Client: An arginine on one of the target's helices sits against two aspartates and a tryptophan of my nanobody. The target is an ESAT-6-like protein from an unclassified Candidatus Epulonipiscium.

Its sequence is: MADLIQVTPEELRERANDVRKCRDRSDESMTNIASLIRGLNEIWTGEAQVAFENKLNSLQNKFVMFSEGMARYANAMDTAANELENTDRRLSNTINNFMV

The starting nanobody is: EVQLVESGGGLVQAGGSLRLFCAASGFTLSPGPVAWLRQAPGKRREWVADILSNGKIDYADSVKDRFTISRDNAKNTVSLQMNSLKPEDTAIYFCARAKYRAVVIFGGGDTGIDYWGQGTQVTVSS

The two are predicted to dock like this:
Amino acid sequence: MADLIQVTPEELRERANDVRKCRDRSDESMTNIASLIRGLNEIWTGEAQVAFENKLNSLQNKFVMFSEGMARYANAMDTAANELENTDRRLSNTINNFMV
Amino acid sequence: EVQLVESGGGLVQAGGSLRLFCAASGFTLSPGPVAWLRQAPGKRREWVADILSNGKIDYADSVKDRFTISRDNAKNTVSLQMNSLKPEDTAIYFCARAKYRAVVIFGGGDTGIDYWGQGTQVTVSS
């Protein structure tokens, strides 16, 4: 990436927060959809209802994994921002020591 | 110790009312989803009502308009007001809290539940 050094820690943190906001909206939407589907599933009985419930629970597990993945990506961006700050600070200290 | 404890169960005549309580100790009950489930003799566990993490309240069709769920964050409790009770409401009632904020319980499933109470018996006589 030709301009990686030009990405600021503040930009990375902003993007991390953007991911968190998208995660919040995604979680809210999936909760609303799941609630609607649960209401529809209540009109069923017997083995078909149980089979459908198992599929819905499996799908929900996959969504939970996706949502937690978004949180991990956002946390990784914060970590990268911290590392960029630390690297920049170390370089600044090295330059100052040469000029003293 | 971390625990979730139900109370308020008992014997009541059909048409009567009970109020169940779910109290958490050792952890904060909100804002995660909290649900009431029940298991009648010889039946599988079924979802009754919940308060989801976004504050939305939902009820099973069989208890809608008769039961009211509420949360008291100051007391770290969730309650279930049960009115117009019927013999078919006879069951052990469980309180459960989901680990993840976007969990919705389907049927009697326990996907994503990190805390269960031991249950409180509700018996409705005809």
């Amino acid at each position: 990436m030709a301009d990686l050094i030009q990405v600021t820690p503040e930009e990375l943190r902003e993007r991390a927060n953007d991911v968190r906001k998208c995660r919040d909206r995604s979680d809210e939407s999936m909760t609303n959809i799941a609630s609607l589907i649960r209401g529809l599933n209540e009109i069923w009985t017997g083995e078909a209802q149980v089979a459908f419930e198992n599929k819905l629970n499996s799908l929900q597990n996959k969504f939970v994994m996706f949502s937690e993945g978004m949180a991990r990506y956002a946390n990784a961006m914060d970590t990268a921002a911290n590392e960029l700050e630390n690297t920049d600070r170390r370089l600044s200290n090295t330059i100052n020591n040469f000029m003293v | 110790e971390v625990q979730l404890v139900e109370s308020g169960g008992g014997l009541v005549q059909a048409g009567g009312s009970l109020r169940l309580f779910c109290a958490a100790s050792g952890f904060t009950l909100s804002p995660g989803p909290v649900a009431w489930l029940r298991q009648a003799p010889g039946k599988r566990r079924e979802w009754v009502a919940d308060i989801l993490s976004n504050g939305k309240i939902d009820y099973a069709d069989s208890v809608k308009d008769r039961f009211t769920i509420s949360r008291d964050n100051a007391k770290n409790t969730v309650s279930l007001q049960m009115n117009s009770l019927k013999p078919e409401d006879t069951a052990i009632y469980f309180c459960a809290r989901a680990k993840y904020r976007a969990v919705v319980i389907f049927g009697g499933g326990d996907t994503g539940i990190d805390y269960w109470g031991q249950g409180t018996q509700v018996t409705v006589s005809s």

How do the two fit together?

Consultant: The structures and outcomes here are all computed rather than measured, so read every effect on binding as a prediction. Numbering runs sequentially along each chain, with no antibody scheme.

Your arginine is target Arg38. It forms salt bridges with Asp50 and Asp58 in the binder's CDR2 loop and rests against framework Trp47. Another framework residue, Arg44, pairs with target Glu53. Most of the remaining contact comes from the binder's CDR3 loop, which lies across the target's helices.

Client: Say what V104E does to the interaction with the target.

Consultant: It loosens the predicted interaction. Val104, in CDR3, nestles against target Thr31, Ala34 and Arg38, while its backbone hydrogen-bonds to Gln60. The glutamate variant has no reliable placement on the target. Partly burying a charge probably costs more than the nearby arginine can repay.

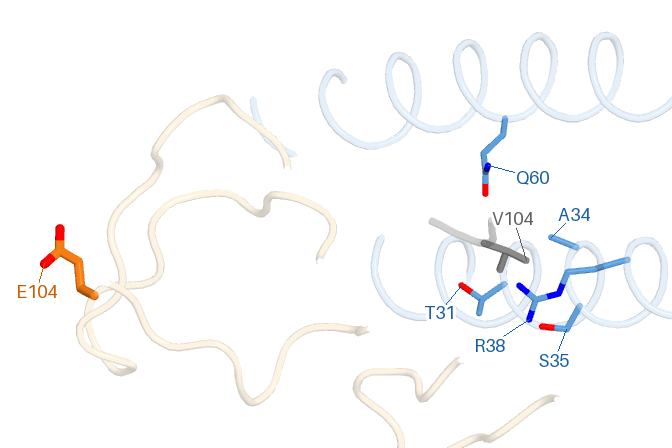
V104E is laid onto the earlier pose by target Thr31, Ala34 and Arg38, with the old side chain gray, the new one orange and target residues blue. Here and below, any dashes link polar atoms that lie close in one sampled model; only those that persist from model to model count as bonds in the text.

Client: Does Y100L reduce the binder's affinity for the target?

Consultant: Yes, predicted affinity falls sharply. In CDR3, Tyr100 hydrogen-bonds to target Asp27 and Ser67 and lies against Val64 and Ser67. With leucine, no convincing complex emerges. It stays hydrophobic but has neither the flat ring nor the polar group, and either loss could matter.

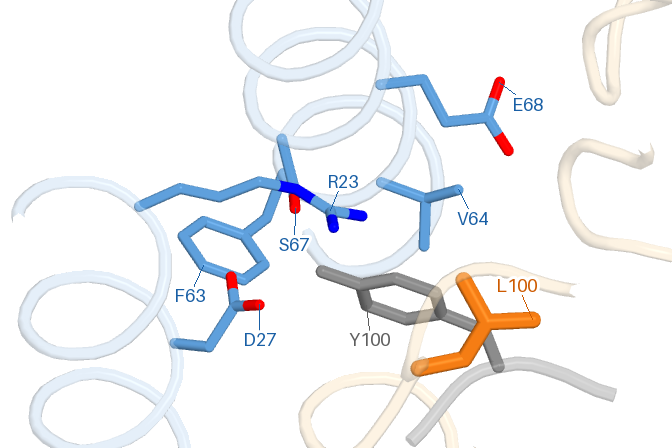
Y100L is shown with target Asp27, Val64, Ser67 and Glu68.

Client: Is binding lost with I105P?

Consultant: Yes, modelled binding declines steeply, and the binder's position becomes uncertain. Ile105 of CDR3 hydrogen-bonds to target Arg38 through its backbone. Proline restricts backbone angles and lacks an amide hydrogen, so it may distort this stretch of the loop.

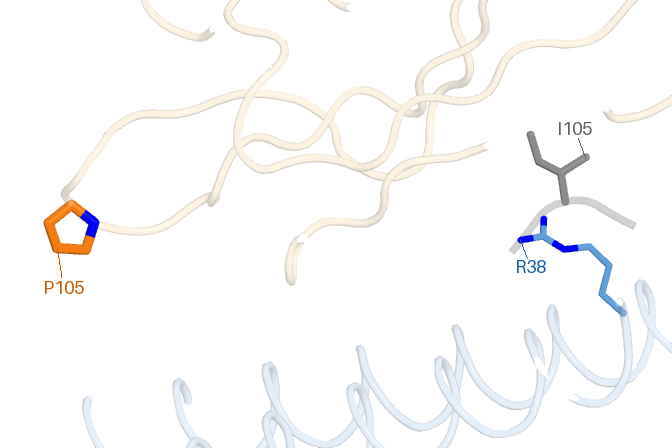
I105P is overlaid on the earlier pose beside target Arg38.

Client: What does V104L do to the interaction?

Consultant: It is predicted to loosen it. The valine's fit against target Thr31, Ala34 and Arg38 gives way to an ill-defined complex. Leucine is also nonpolar, but it is longer and branches farther from the backbone, which suggests that shape counts here too.

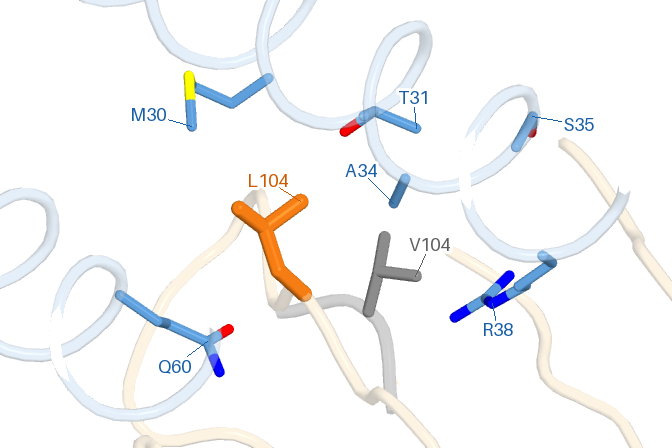
V104L appears among target Thr31, Ala34, Arg38 and Gln60.

Client: Does R101S reduce affinity?

Consultant: Yes, computed affinity drops a long way. Arg101 in CDR3 makes salt bridges to target Asp24 and Asp27, though it also lies near the positive Arg23. Short, neutral serine cannot make those bridges, and the variant finds no dependable pose. The attraction to the aspartates seems to outweigh any repulsion.

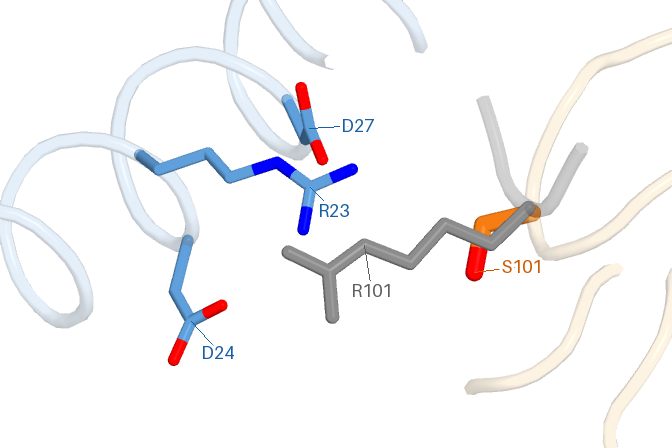
R101S is set on the earlier pose near target Arg23, Asp24 and Asp27.

Client: Is binding lost with V104T?

Consultant: Yes, predicted binding declines severely, with no clear docking arrangement. Threonine has nearly valine's shape, but it would bring a hydroxyl in place of a methyl to target Thr31, Ala34 and Arg38. Taken with glutamate and leucine, this suggests that the spot needs something both compact and nonpolar.

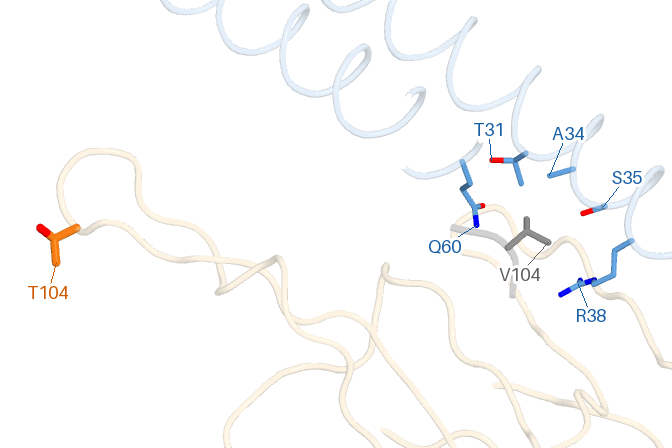
V104T is superimposed on the earlier pose by target Thr31, Ala34 and Arg38.

Client: Say what V103K does to the interaction.

Consultant: It greatly loosens the modelled interaction, leaving the pose in doubt. Val103 in CDR3 only grazes target Gln60, so its contacts don't explain the loss. A long, charged lysine might disturb the loop's own shape.

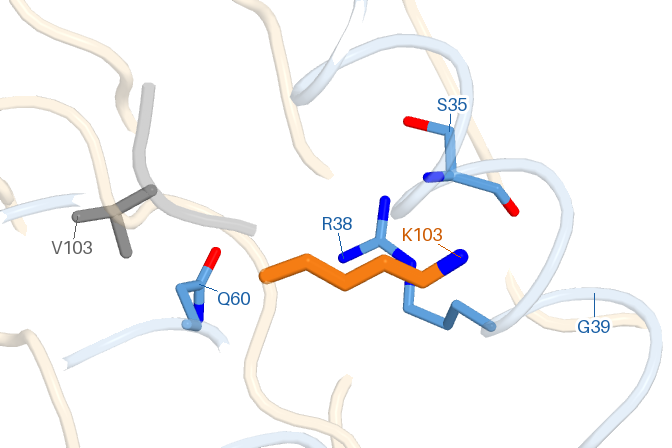
V103K is placed on the earlier pose with target Ser35, Arg38 and Gln60.

Client: Do R101S, V104I and G109F together reduce affinity?

Consultant: Yes, expected affinity is far lower, and no trustworthy pose remains. These CDR3 swaps remove the bridges to target Asp24 and Asp27, enlarge the side chain facing Thr31 and Ala34, and put a ring where glycine just brushes Asn57. R101S is very damaging alone and could be enough, so this step says little about the other two.

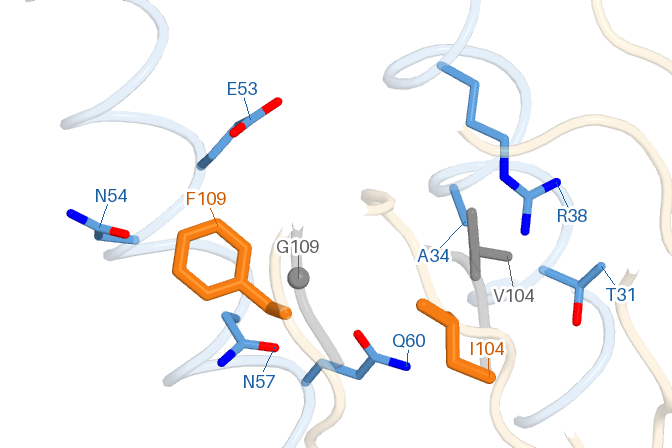
V104I and G109F are shown with target Thr31, Ala34, Glu53 and Asn57.

Client: Is binding lost with A102R?

Consultant: Yes, computed binding declines heavily. The small Ala102 of CDR3 tucks against target Asp27. Although arginine could in principle pair with that acid, the variant cannot be placed with confidence. Its bulk probably suits this position poorly.

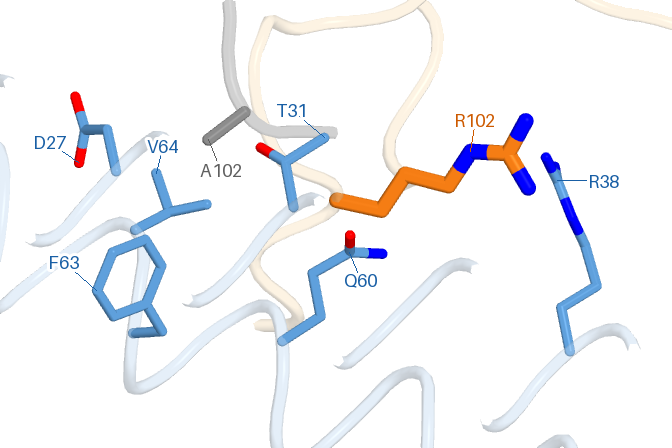
A102R is laid over the earlier pose near target Asp27, Thr31 and Phe63.

Client: What does N54D do to the interaction?

Consultant: Nothing notable; the predicted interaction holds. Asn54 in CDR2 only skims target Thr31 and Asn32, and aspartate makes no lasting contact. Elsewhere, binder Arg101 comes to rest against target Arg23. Position 54 looks peripheral, and with no clear gain the starting nanobody remains the best design so far.

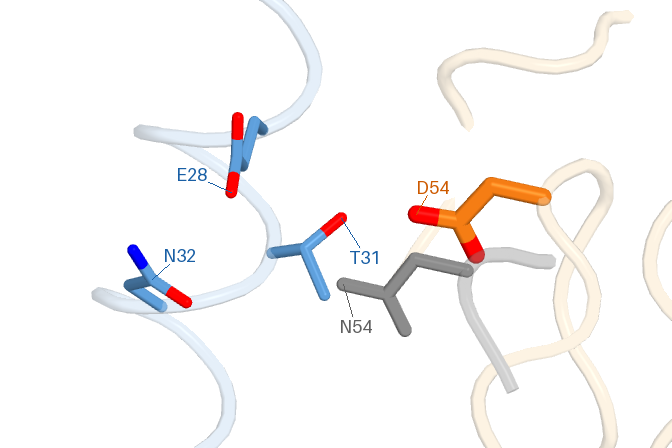
N54D appears with target Glu28, Thr31 and Asn32.

Client: Does I105D reduce affinity?

Consultant: Yes, predicted affinity decreases greatly, and the complex is poorly defined. Aspartate could in principle keep the backbone bond to target Arg38, so that contact alone doesn't explain it. Since proline also fares badly, isoleucine may help hold the loop in shape.

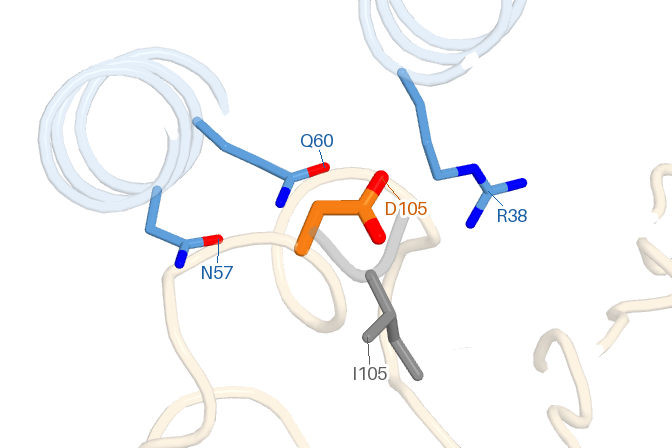
I105D is overlaid on the earlier pose by target Arg38, Asn57 and Gln60.

Client: Is binding lost with G112N?

Consultant: No, a large gain is predicted. Gly112 in CDR3 has no persistent contact with the target, whereas asparagine hydrogen-bonds to target Asn61. Binder Thr111 also gains a hydrogen bond to Asn61, and binder Arg44 gains one to target Gln49. An amide can both donate and accept hydrogen bonds, which plausibly suits this polar patch. This becomes the best design so far, and G112N is carried forward.

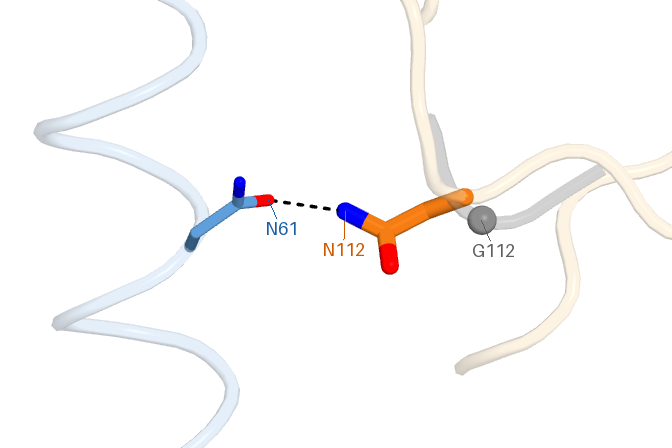
G112N is shown beside target Asn61.

Client: Say what adding P31D, Y100H and G109R does to the interaction.

Consultant: It tightens the predicted interaction. Position 31, in CDR1, has no steady contact before or after. In the G112N design, binder Tyr100 lies against target Val64 and Glu68; histidine keeps both contacts and adds a hydrogen bond to Glu68. Binder Arg109 retains the glycine's backbone bond to target Asn57, adds another to Glu53 and leans on Val50.

In exchange, binder Val104 loses contact with target Arg38, and binder Thr111 and Asn112 lose their hydrogen bonds to target Asn61. The new contacts may outweigh those losses, but no single swap can take the credit. All three join G112N in the best design so far.

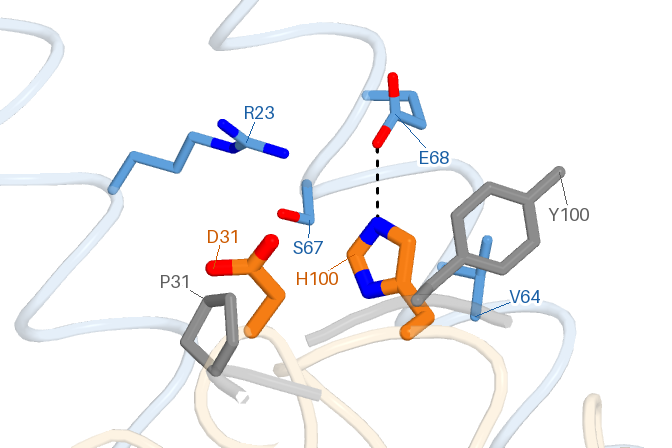
Y100H and P31D are shown with target Arg23, Val64, Ser67 and Glu68.

Client: Do A102Y, D110Q and T111L reduce that design's affinity?

Consultant: Yes, modelled affinity falls sharply, with no credible pose. Within CDR3, Ala102 meets target Asp27, Asp110 hardly reaches target Asn57, and Thr111 now rests on and hydrogen-bonds to that same asparagine. Tyrosine adds bulk, glutamine removes a charge and leucine lacks threonine's hydroxyl. Any of these could contribute.

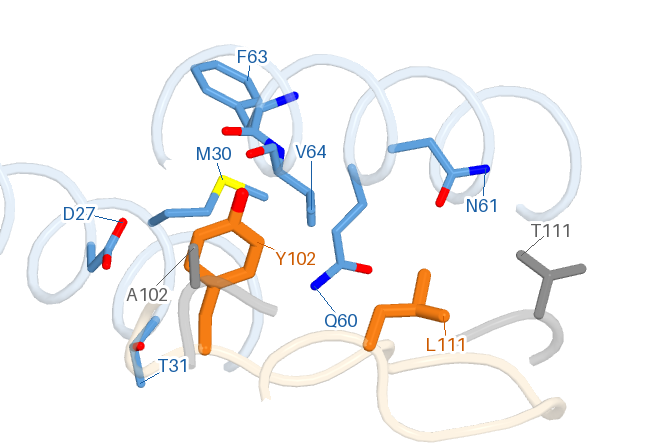
A102Y and T111L appear with target Asp27, Thr31, Gln60 and Asn61.

Client: Is binding lost with A102F, F106H and G108S?

Consultant: Yes, predicted binding declines greatly with these CDR3 swaps. Phe102 keeps alanine's contact with target Asp27, reaches Met30, Phe63, Val64 and Ser67, and makes a backbone bond to Thr31. Binder His106 keeps phenylalanine's contacts with target Arg38, Glu53 and Leu56 but loses Asn57. Binder Ser108 gives up glycine's faint touch on target Glu53.

Other contacts shift as well. Binder Val104 trades target Thr31 for Ser35 and Arg38, while binder Val103 and Arg44 no longer lie against target Gln60 and Gln49, respectively. Binder Thr111 regains its bond to target Asn61. The added ring may displace the loop, or histidine may suit target Leu56 poorly; the swaps can't be separated. Added contacts evidently need not mean a better design.

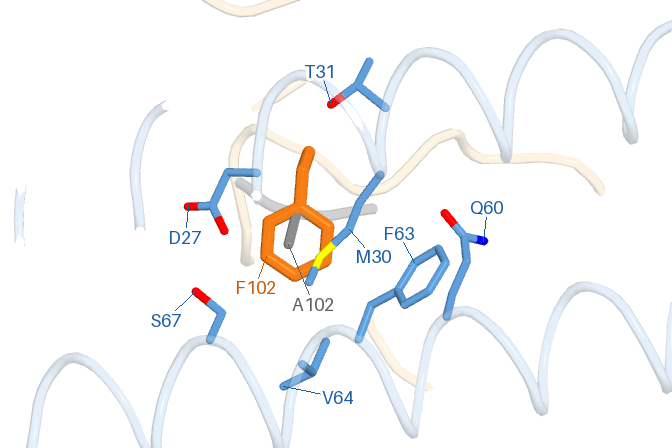
A102F is shown among target Asp27, Met30, Phe63, Val64 and Ser67.

Client: What do H100Q, A102I and G108N do to the interaction?

Consultant: They are predicted to loosen it severely, leaving the binding position unresolved. In CDR3, glutamine replaces the ring that meets target Val64 and Glu68, isoleucine enlarges the side chain at target Asp27, and asparagine replaces a flexible glycine near target Glu53. Every variant with a larger residue at 102 fares much worse, which points to crowding, though only A102R isolates that position.

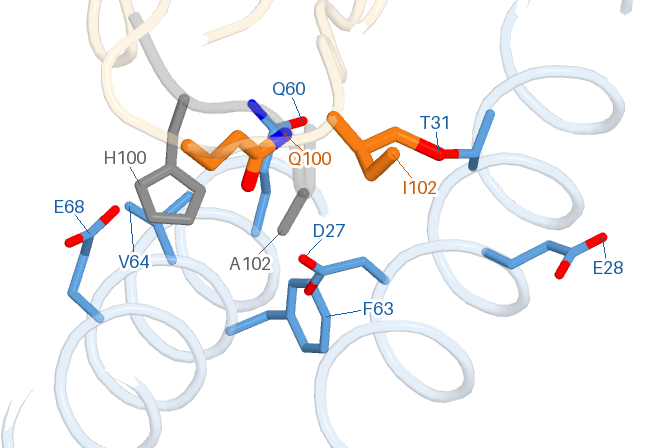
A102I and H100Q appear with target Asp27, Thr31, Val64 and Glu68.

Client: Which design comes out best overall?

Consultant: The one carrying P31D, Y100H, G109R and G112N. It is predicted to bind far better than the start, with moderate confidence in its modelled interface.

Its sequence is: EVQLVESGGGLVQAGGSLRLFCAASGFTLSDGPVAWLRQAPGKRREWVADILSNGKIDYADSVKDRFTISRDNAKNTVSLQMNSLKPEDTAIYFCARAKHRAVVIFGGRDTNIDYWGQGTQVTVSS

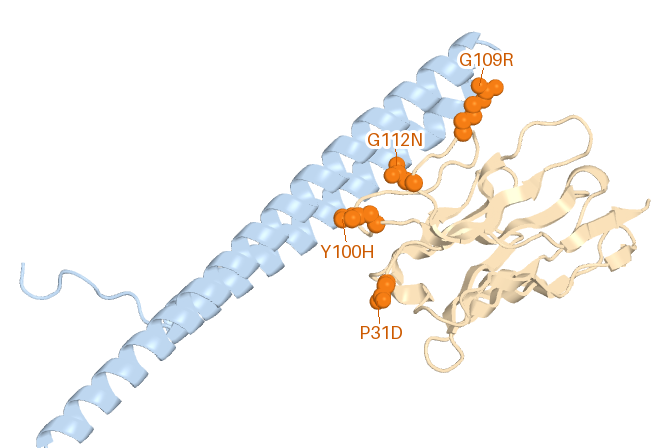
The whole final complex shows the target in pale blue and the binder in pale orange, with side chains that differ from the start as orange spheres.

Client: So what does this target want from a binder?

Consultant: The predictions favor matched charges around a closely fitted CDR3. Binder Asp50, Asp58 and Trp47 hold target Arg38, and binder Arg44 pairs with target Glu53, although no swap tests those residues. In the loop, the predictions favor Arg101 for target Asp24 and Asp27, a small alanine at 102, and the nonpolar run of Val103, Val104 and Ile105, with Val104 fitted against target Thr31 and Ala34.

They also favor asparagine at 112, even though its bond to target Asn61 does not persist in the final design. Grouped swaps give more tentative support to a hydrogen-bonding ring at 100 by target Val64 and Glu68, phenylalanine at 106 by Leu56, arginine at 109 by Val50, and threonine at 111 by Asn57.

They argue against bulk at 102, serine at 101, leucine at 100, charges from 103 to 105, proline at 105, and a longer or more polar side chain at 104.